# Tuning a minibinder against a Chelativorans response regulator

The target is a response regulator from Chelativorans, or possibly one domain of it: MNQVLVVADSPILRIVVARTLERIYLKPIPVRPDVAVTTLASRRPSTVIFDAATDDEFLDPLLAELSRLRRGSQEVLPRVLMIEEPDQEDLKPGFAGLVDARIAKPITPDTLQPVIERLIGR

The starting design is a 64-residue minibinder: RRSRRRSRRARRMLRDMLRQAREGLREIRRYSRRNGGNPRTIAFYLEALADFIREQLREWRRLA

Backbone model:
Amino acid sequence: MNQVLVVADSPILRIVVARTLERIYLKPIPVRPDVAVTTLASRRPSTVIFDAATDDEFLDPLLAELSRLRRGSQEVLPRVLMIEEPDQEDLKPGFAGLVDARIAKPITPDTLQPVIERLIGR
Amino acid sequence: RRSRRRSRRARRMLRDMLRQAREGLREIRRYSRRNGGNPRTIAFYLEALADFIREQLREWRRLA
Repeated sequence: MNQVLVVADSPILRIVVARTLERIYLKPIPVRPDVAVTTLASRRPSTVIFDAATDDEFLDPLLAELSRLRRGSQEVLPRVLMIEEPDQEDLKPGFAGLVDARIAKPITPDTLQPVIERLIGR
Repeated sequence: RRSRRRSRRARRMLRDMLRQAREGLREIRRYSRRNGGNPRTIAFYLEALADFIREQLREWRRLA
């Protein structure tokens, strides 16, 4: 089963994303930002979905670790989906190539599902 | 004593649940104002928050 790490401080966002993943038979691992890097290391998910509104204190270490993992992978894993505000600022230089797909808030299972399916090659 | 430890854990969980519920409601209000909120989307978000609270209360009852 493909595990998908879901990083968001918003419980609503974690639930909406988790329900969408369950619809398409993926295993969500919803976490708050403060344990994201630890969970990424221990669960080794093939996909990470994160909320760009996450404080930089937690976001920067997460993006750095994702960059490290992807450099070590021939298939460029984990795949990375960024959830953003409609007017979201660009990520810091050096992380721009990290994001495979983006989706603007508000999200629902209906708007999110096709983005996830395209990301993972279904 | 074990009951004291369970009581402290249950209180912390209730406080955390309340904090997260307030954060969730603030997010819904922000969405509603910012983008002219689609009523179907707002209803869906409210239902998601209700489900979160229901799950948390189920866990809390096991501790209390």

Every structure and outcome here is a computer prediction, and nothing has been measured in the lab.

The site centres on a target helix carrying Pro11, Ile12, Ile15 and Val16, beside a stretch running from Lys105 to Pro109. Charged target residues, including Asp9, Arg14, Arg19, Arg32 and Glu85, border this largely hydrophobic patch. The binder meets it with two helices joined by a loop. Each swap is made on the best sequence so far, called the working design.

## 1. F52G

Compared with the starting design, the binder carrying F52G shows a predicted loss of affinity. Phe52, on the binder's second helix, rests against the target's Pro11 and Ile15. Glycine has no side chain to cover them, which probably explains why the variant cannot be placed reliably on the target.

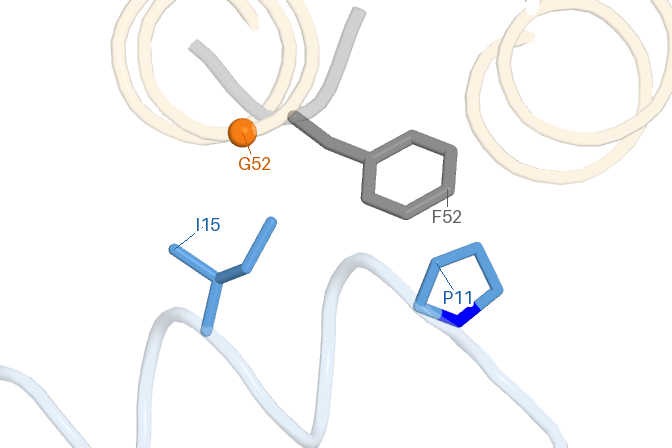
F52G beside target Pro11 and Ile15, with the old side chain in gray, the new residue in orange and the target's residues in blue. These views use one predicted model apiece and draw its polar contacts as dashes; some don't hold up in repeat predictions, and the text doesn't count them.

## 2. E27R

The prediction places E27R below the working design. The binder's Glu27, on the first helix, hydrogen-bonds to target Ser10, whereas the arginine variant has no dependable binding position. Arginine is longer, oppositely charged and unable to accept a hydrogen bond as glutamate does, and any of these could matter.

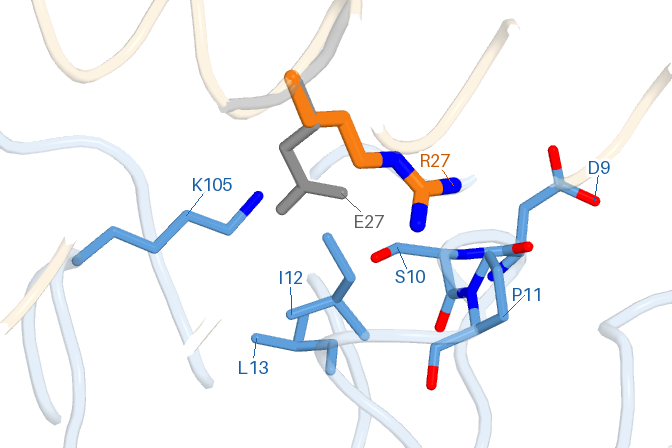
E27R laid onto the earlier design's pose, with target Asp9, Ser10, Ile12 and Lys105 among the residues drawn.

## 3. R19I

If R19I is tested, it is expected to come out level with the working design. The binder's Arg19, on the first helix, sits near another positive charge, target Arg32. Isoleucine removes that pairing and makes no lasting contact itself, so the repulsion seems to cost little. The swap is not kept.

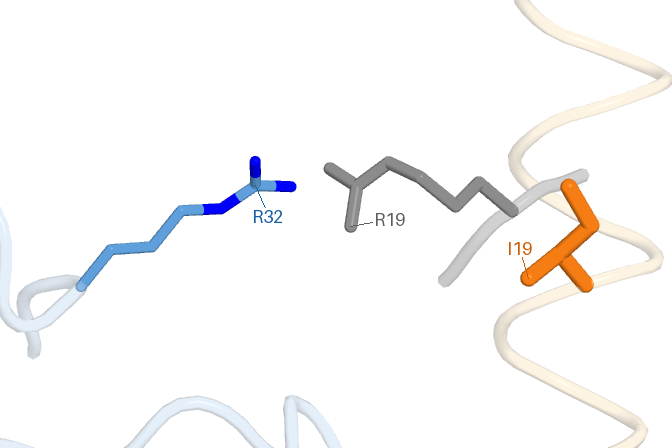
The binder's R19I swap near target Arg32.

## 4. Y31R

The modelled grip of the Y31R variant loosens. Tyr31, late in the binder's first helix, lies against target Pro106, and with arginine the bound arrangement becomes uncertain. Aromatic rings pair well with proline, and a flexible, charged chain is probably a poor substitute.

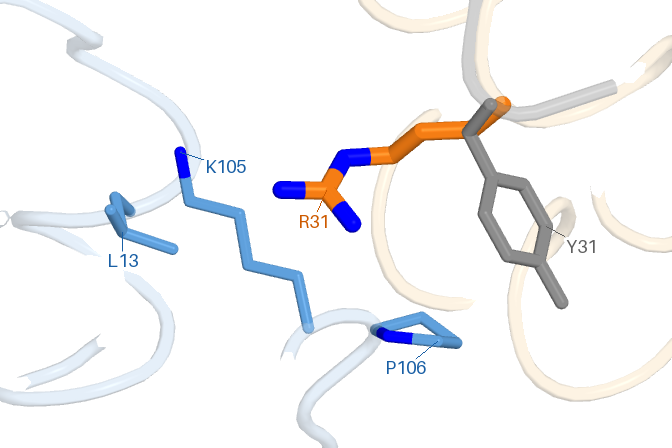
Y31R superimposed on the earlier design's pose, with target Leu13, Lys105 and Pro106.

## 5. R30S

Relative to the working design, R30S shows essentially no change in predicted affinity. Arg30 on the binder's first helix only grazes target Glu85, and serine makes no persistent contact. There was apparently little to lose, and Arg30 stays.

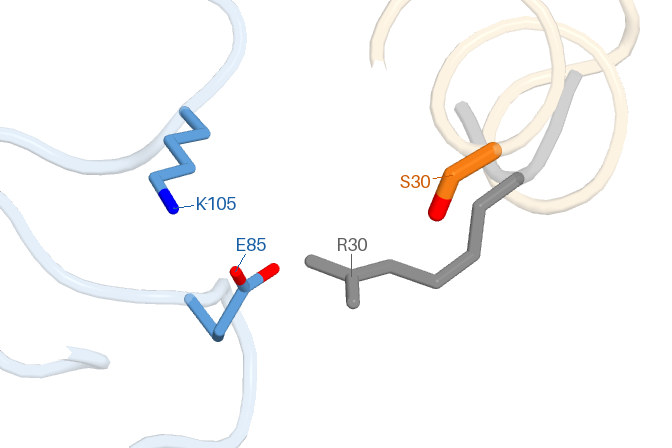
R30S with target Glu85 and Lys105.

## 6. R34A

The calculation puts R34A level with the working design. In the binder's loop, Arg34 forms a salt bridge with target Glu85, while alanine settles against target Pro106. The new contact may offset the lost one, or the bridge may be worth little. The starting sequence remains the working design.

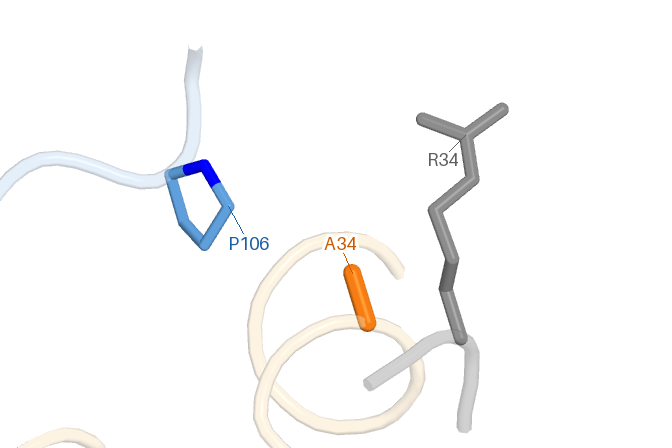
R34A near target Pro106, with the old binder laid onto the new pose.

## 7. Y45M and A48H

Together, Y45M and A48H are expected to finish behind the working design. On the binder's second helix, Tyr45 contacts target Ile12, Val16 and Pro106 and hydrogen-bonds to the backbone of Ile107. Nearby, binder Ala48 brushes target Ile12, Ile15 and Val16.

The variant finds no convincing fit. Methionine cannot supply tyrosine's hydroxyl, and histidine may crowd a hydrophobic spot, but the two effects cannot be separated.

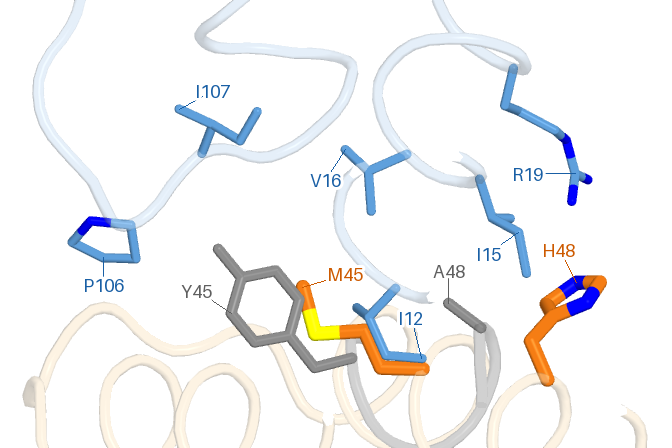
Y45M and A48H among target Ile12, Ile15, Val16, Arg19, Pro106 and Ile107.

## 8. M13H and F44Y

With M13H and F44Y, the predicted grip tightens greatly. On the binder's second helix, Tyr44 keeps phenylalanine's contacts with target Val16 and Pro109 and adds a hydrogen bond to target Arg19. Binder Tyr45 gains packing against target Ile107, while binder Leu49 eases away from target Ile12.

Position 13, on the binder's first helix, makes no stable contact before or after. That hints at Tyr44 as the cause, though neither swap is tried alone. Both enter the working design.

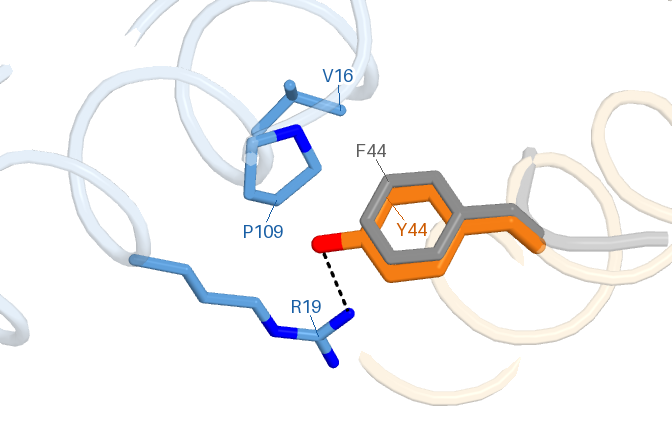
F44Y with target Val16, Arg19 and Pro109.

## 9. R34H

Against the new working design, the binder carrying R34H loses predicted affinity. The loop's salt bridge to target Glu85 disappears, and histidine finds no steady partner. Alanine gave up the same bridge without penalty in the earlier background, so the difference may be that histidine picks up no replacement contact.

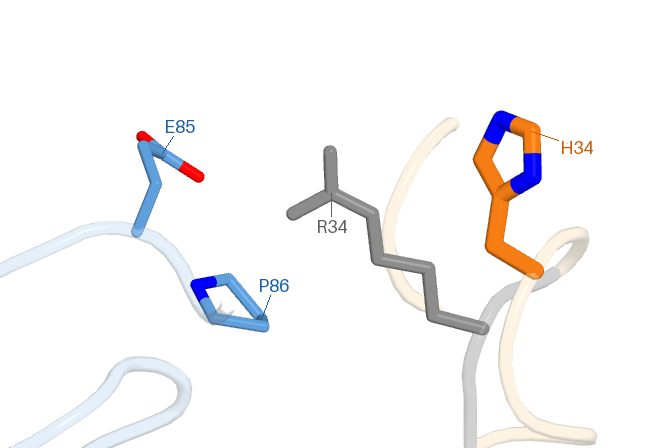
R34H beside target Glu85 and Pro86.

## 10. Y44I

Modelling places Y44I above the working design. Isoleucine gives up the contact with target Val16 and the hydrogen bond to target Arg19, keeps Pro109 and adds Thr108. Elsewhere, binder Ala48 closes onto target Ile12, and binder Glu55 forms a salt bridge with target Arg19.

The tyrosine's hydrogen bond is evidently dispensable, and a compact, branched side chain may let the second helix seat better. Ile44 is carried forward.

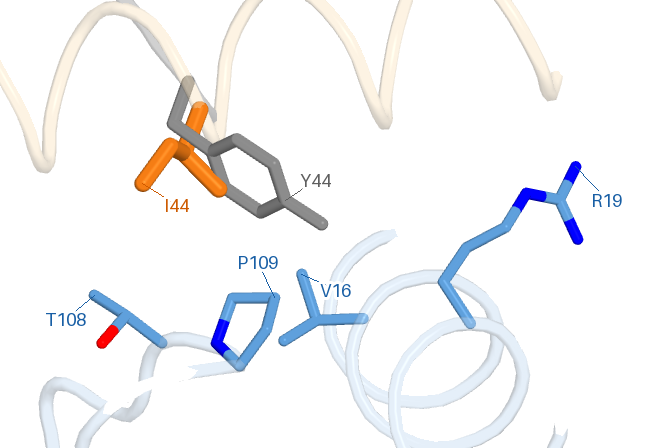
Y44I with target Val16, Arg19, Thr108 and Pro109.

## 11. D51E

In a test, D51E would be expected to tie with the working design. Asp51, on the binder's second helix, forms a salt bridge with target Arg19. The longer glutamate preserves it and also reaches target Ile15, with no evident benefit. Either acid seems to serve, and Asp51 stays.

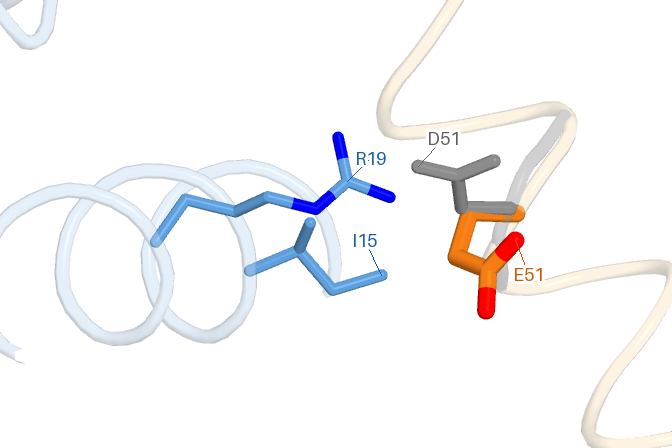
D51E next to target Ile15 and Arg19.

## 12. L49F

The L49F variant's computed hold on the target weakens. Leu49, on the binder's second helix, only skims target Ile12, and phenylalanine presses against it more fully. However, the binder loses Gln20's hydrogen bond to target Arg14, Ala48's packing on target Ile12 and Glu55's bridge to target Arg19. The bulky ring may improve its own contact by shifting the surrounding interface.

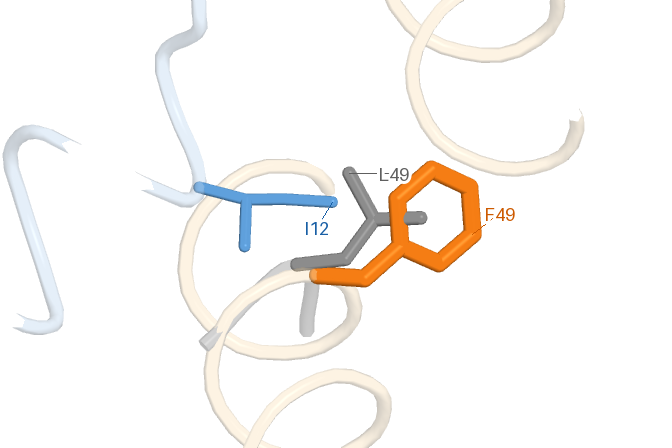
L49F beside target Ile12.

## 13. G24S

Compared with the working design, the binder carrying G24S gains predicted affinity. Gly24, on the binder's first helix, hardly reaches target Ile12. Serine nestles against it, and binder Glu27 and Leu49 now do too. Binder Gln20 switches its hydrogen bond from target Arg14 to Arg32.

There are losses as well: binder Tyr45 leaves target Pro106, and binder Glu55 releases target Arg19. Enclosing Ile12 more snugly plausibly outweighs them. Ser24 joins the working design.

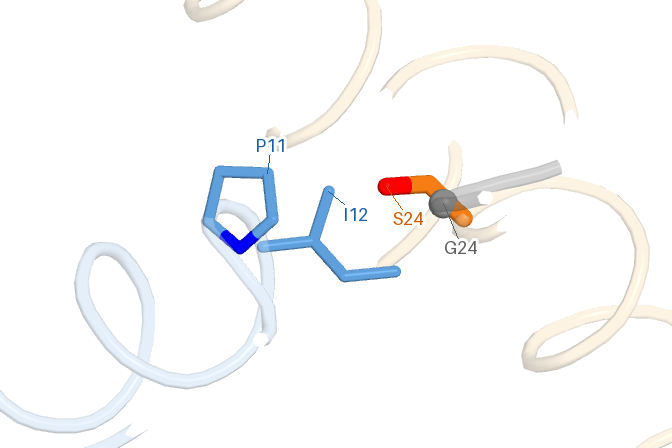
G24S with target Pro11 and Ile12.

## 14. S3R and E23A

The prediction ranks S3R with E23A alongside the working design. Both lie on the binder's first helix, where position 3 has no regular target partner in either form. Alanine at 23 removes a negative charge near target Asp9 and adds no contact. As in design 3, easing an apparent repulsion brings no visible reward, and neither swap is kept.

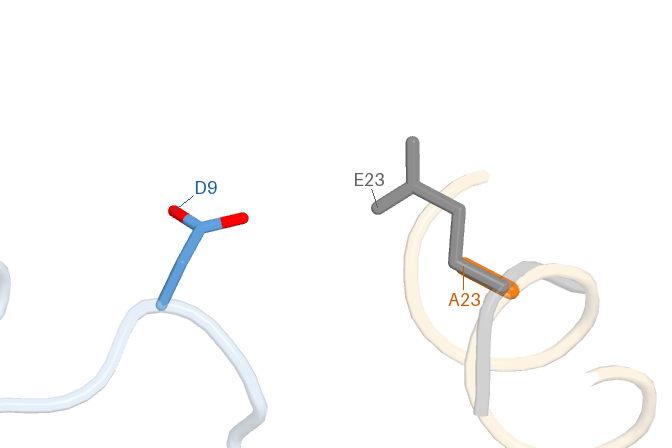
E23A near target Asp9.

## 15. M17L

Put to the test, M17L is predicted to match the working design. Neither methionine nor leucine at this spot on the binder's first helix engages the target consistently, which fits a neutral exchange of similar hydrophobic residues. Met17 stays.

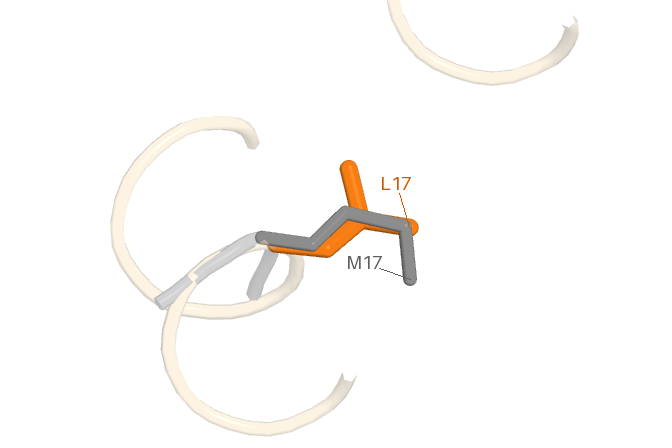
M17L, with no target residue close enough to draw.

## 16. S7G and D51E

With S7G and D51E, the modelled grip neither tightens nor loosens. Position 7, on the binder's first helix, makes no sustained contact as serine or glycine. Binder Glu51 again keeps the bridge to target Arg19 and adds packing against Ile15, echoing design 11. The working design is unchanged.

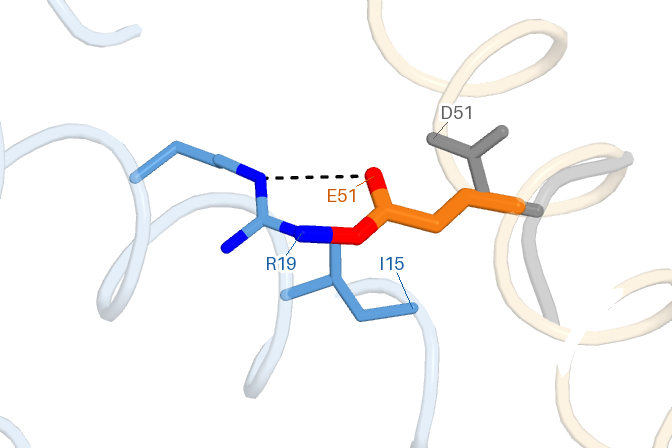
D51E with target Ile15 and Arg19.

## 17. P39A

Next to the working design, P39A shows about the same computed affinity. The position lies at the start of the binder's second helix, where proline is generally well tolerated, and neither residue holds a contact with the target. Pro39 is retained.

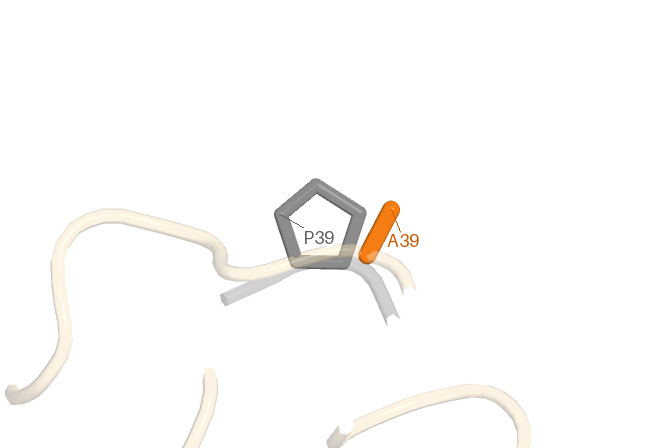
P39A, with no target residue near enough to appear.

## 18. R34Y and L49I

Modelling puts the pair R34Y and L49I far below the working design. The binder's Arg34 bridges to target Glu85 and by now also leans on Pro86, and tyrosine keeps neither contact. Binder Ile49 still meets target Ile12 as leucine did, but binder Gln20 loses its hydrogen bond to target Arg32.

The loop change resembles R34H, while isoleucine's branching near the backbone could disturb the second helix. Either or both may be responsible.

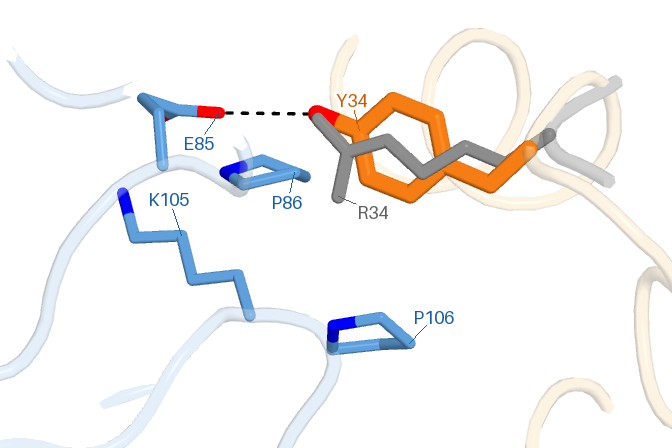
R34Y among target Glu85, Pro86, Lys105 and Pro106.

## The final design

The best overall is design 13, which carries M13H, G24S and F44I and is predicted to bind far better than the start.

Its sequence is: RRSRRRSRRARRHLRDMLRQARESLREIRRYSRRNGGNPRTIAIYLEALADFIREQLREWRRLA

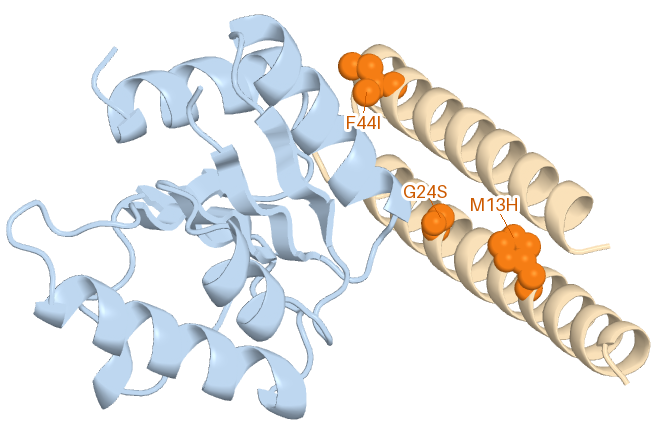
The final complex, with the target in pale blue, the binder in pale orange and the side chains that differ from the start as orange spheres.

## What this target wants from a binder

The predictions favor a close fit around target Ile12, supplied by binder Ser24, Glu27, Ile28, Tyr45, Ala48 and Leu49. Size appears to matter here: serine beats glycine at 24, but leucine beats phenylalanine at 49. Replacing Tyr45 and Ala48 together with methionine and histidine is unfavorable.

They also favor covering the target's prolines, with aromatic binder residues Tyr31 on Pro106 and Phe52 on Pro11. At binder position 44, facing target Thr108 and Pro109, a compact hydrophobic isoleucine does best among the residues tried.

Around the rim, the favored design pairs binder Glu27 with target Ser10, binder Gln20 with target Arg32, and an acid at binder position 51 with target Arg19. Binder Arg34 suits target Glu85, although alanine does as well in the starting design.

Removing like charges at binder positions 19 and 23 brings no predicted gain, nor do the designs altering 3, 7, 17, 30 and 39. The binder swaps that the predictions argue against are arginine at 27 or 31, glycine at 52, phenylalanine at 49, and histidine or possibly tyrosine at 34.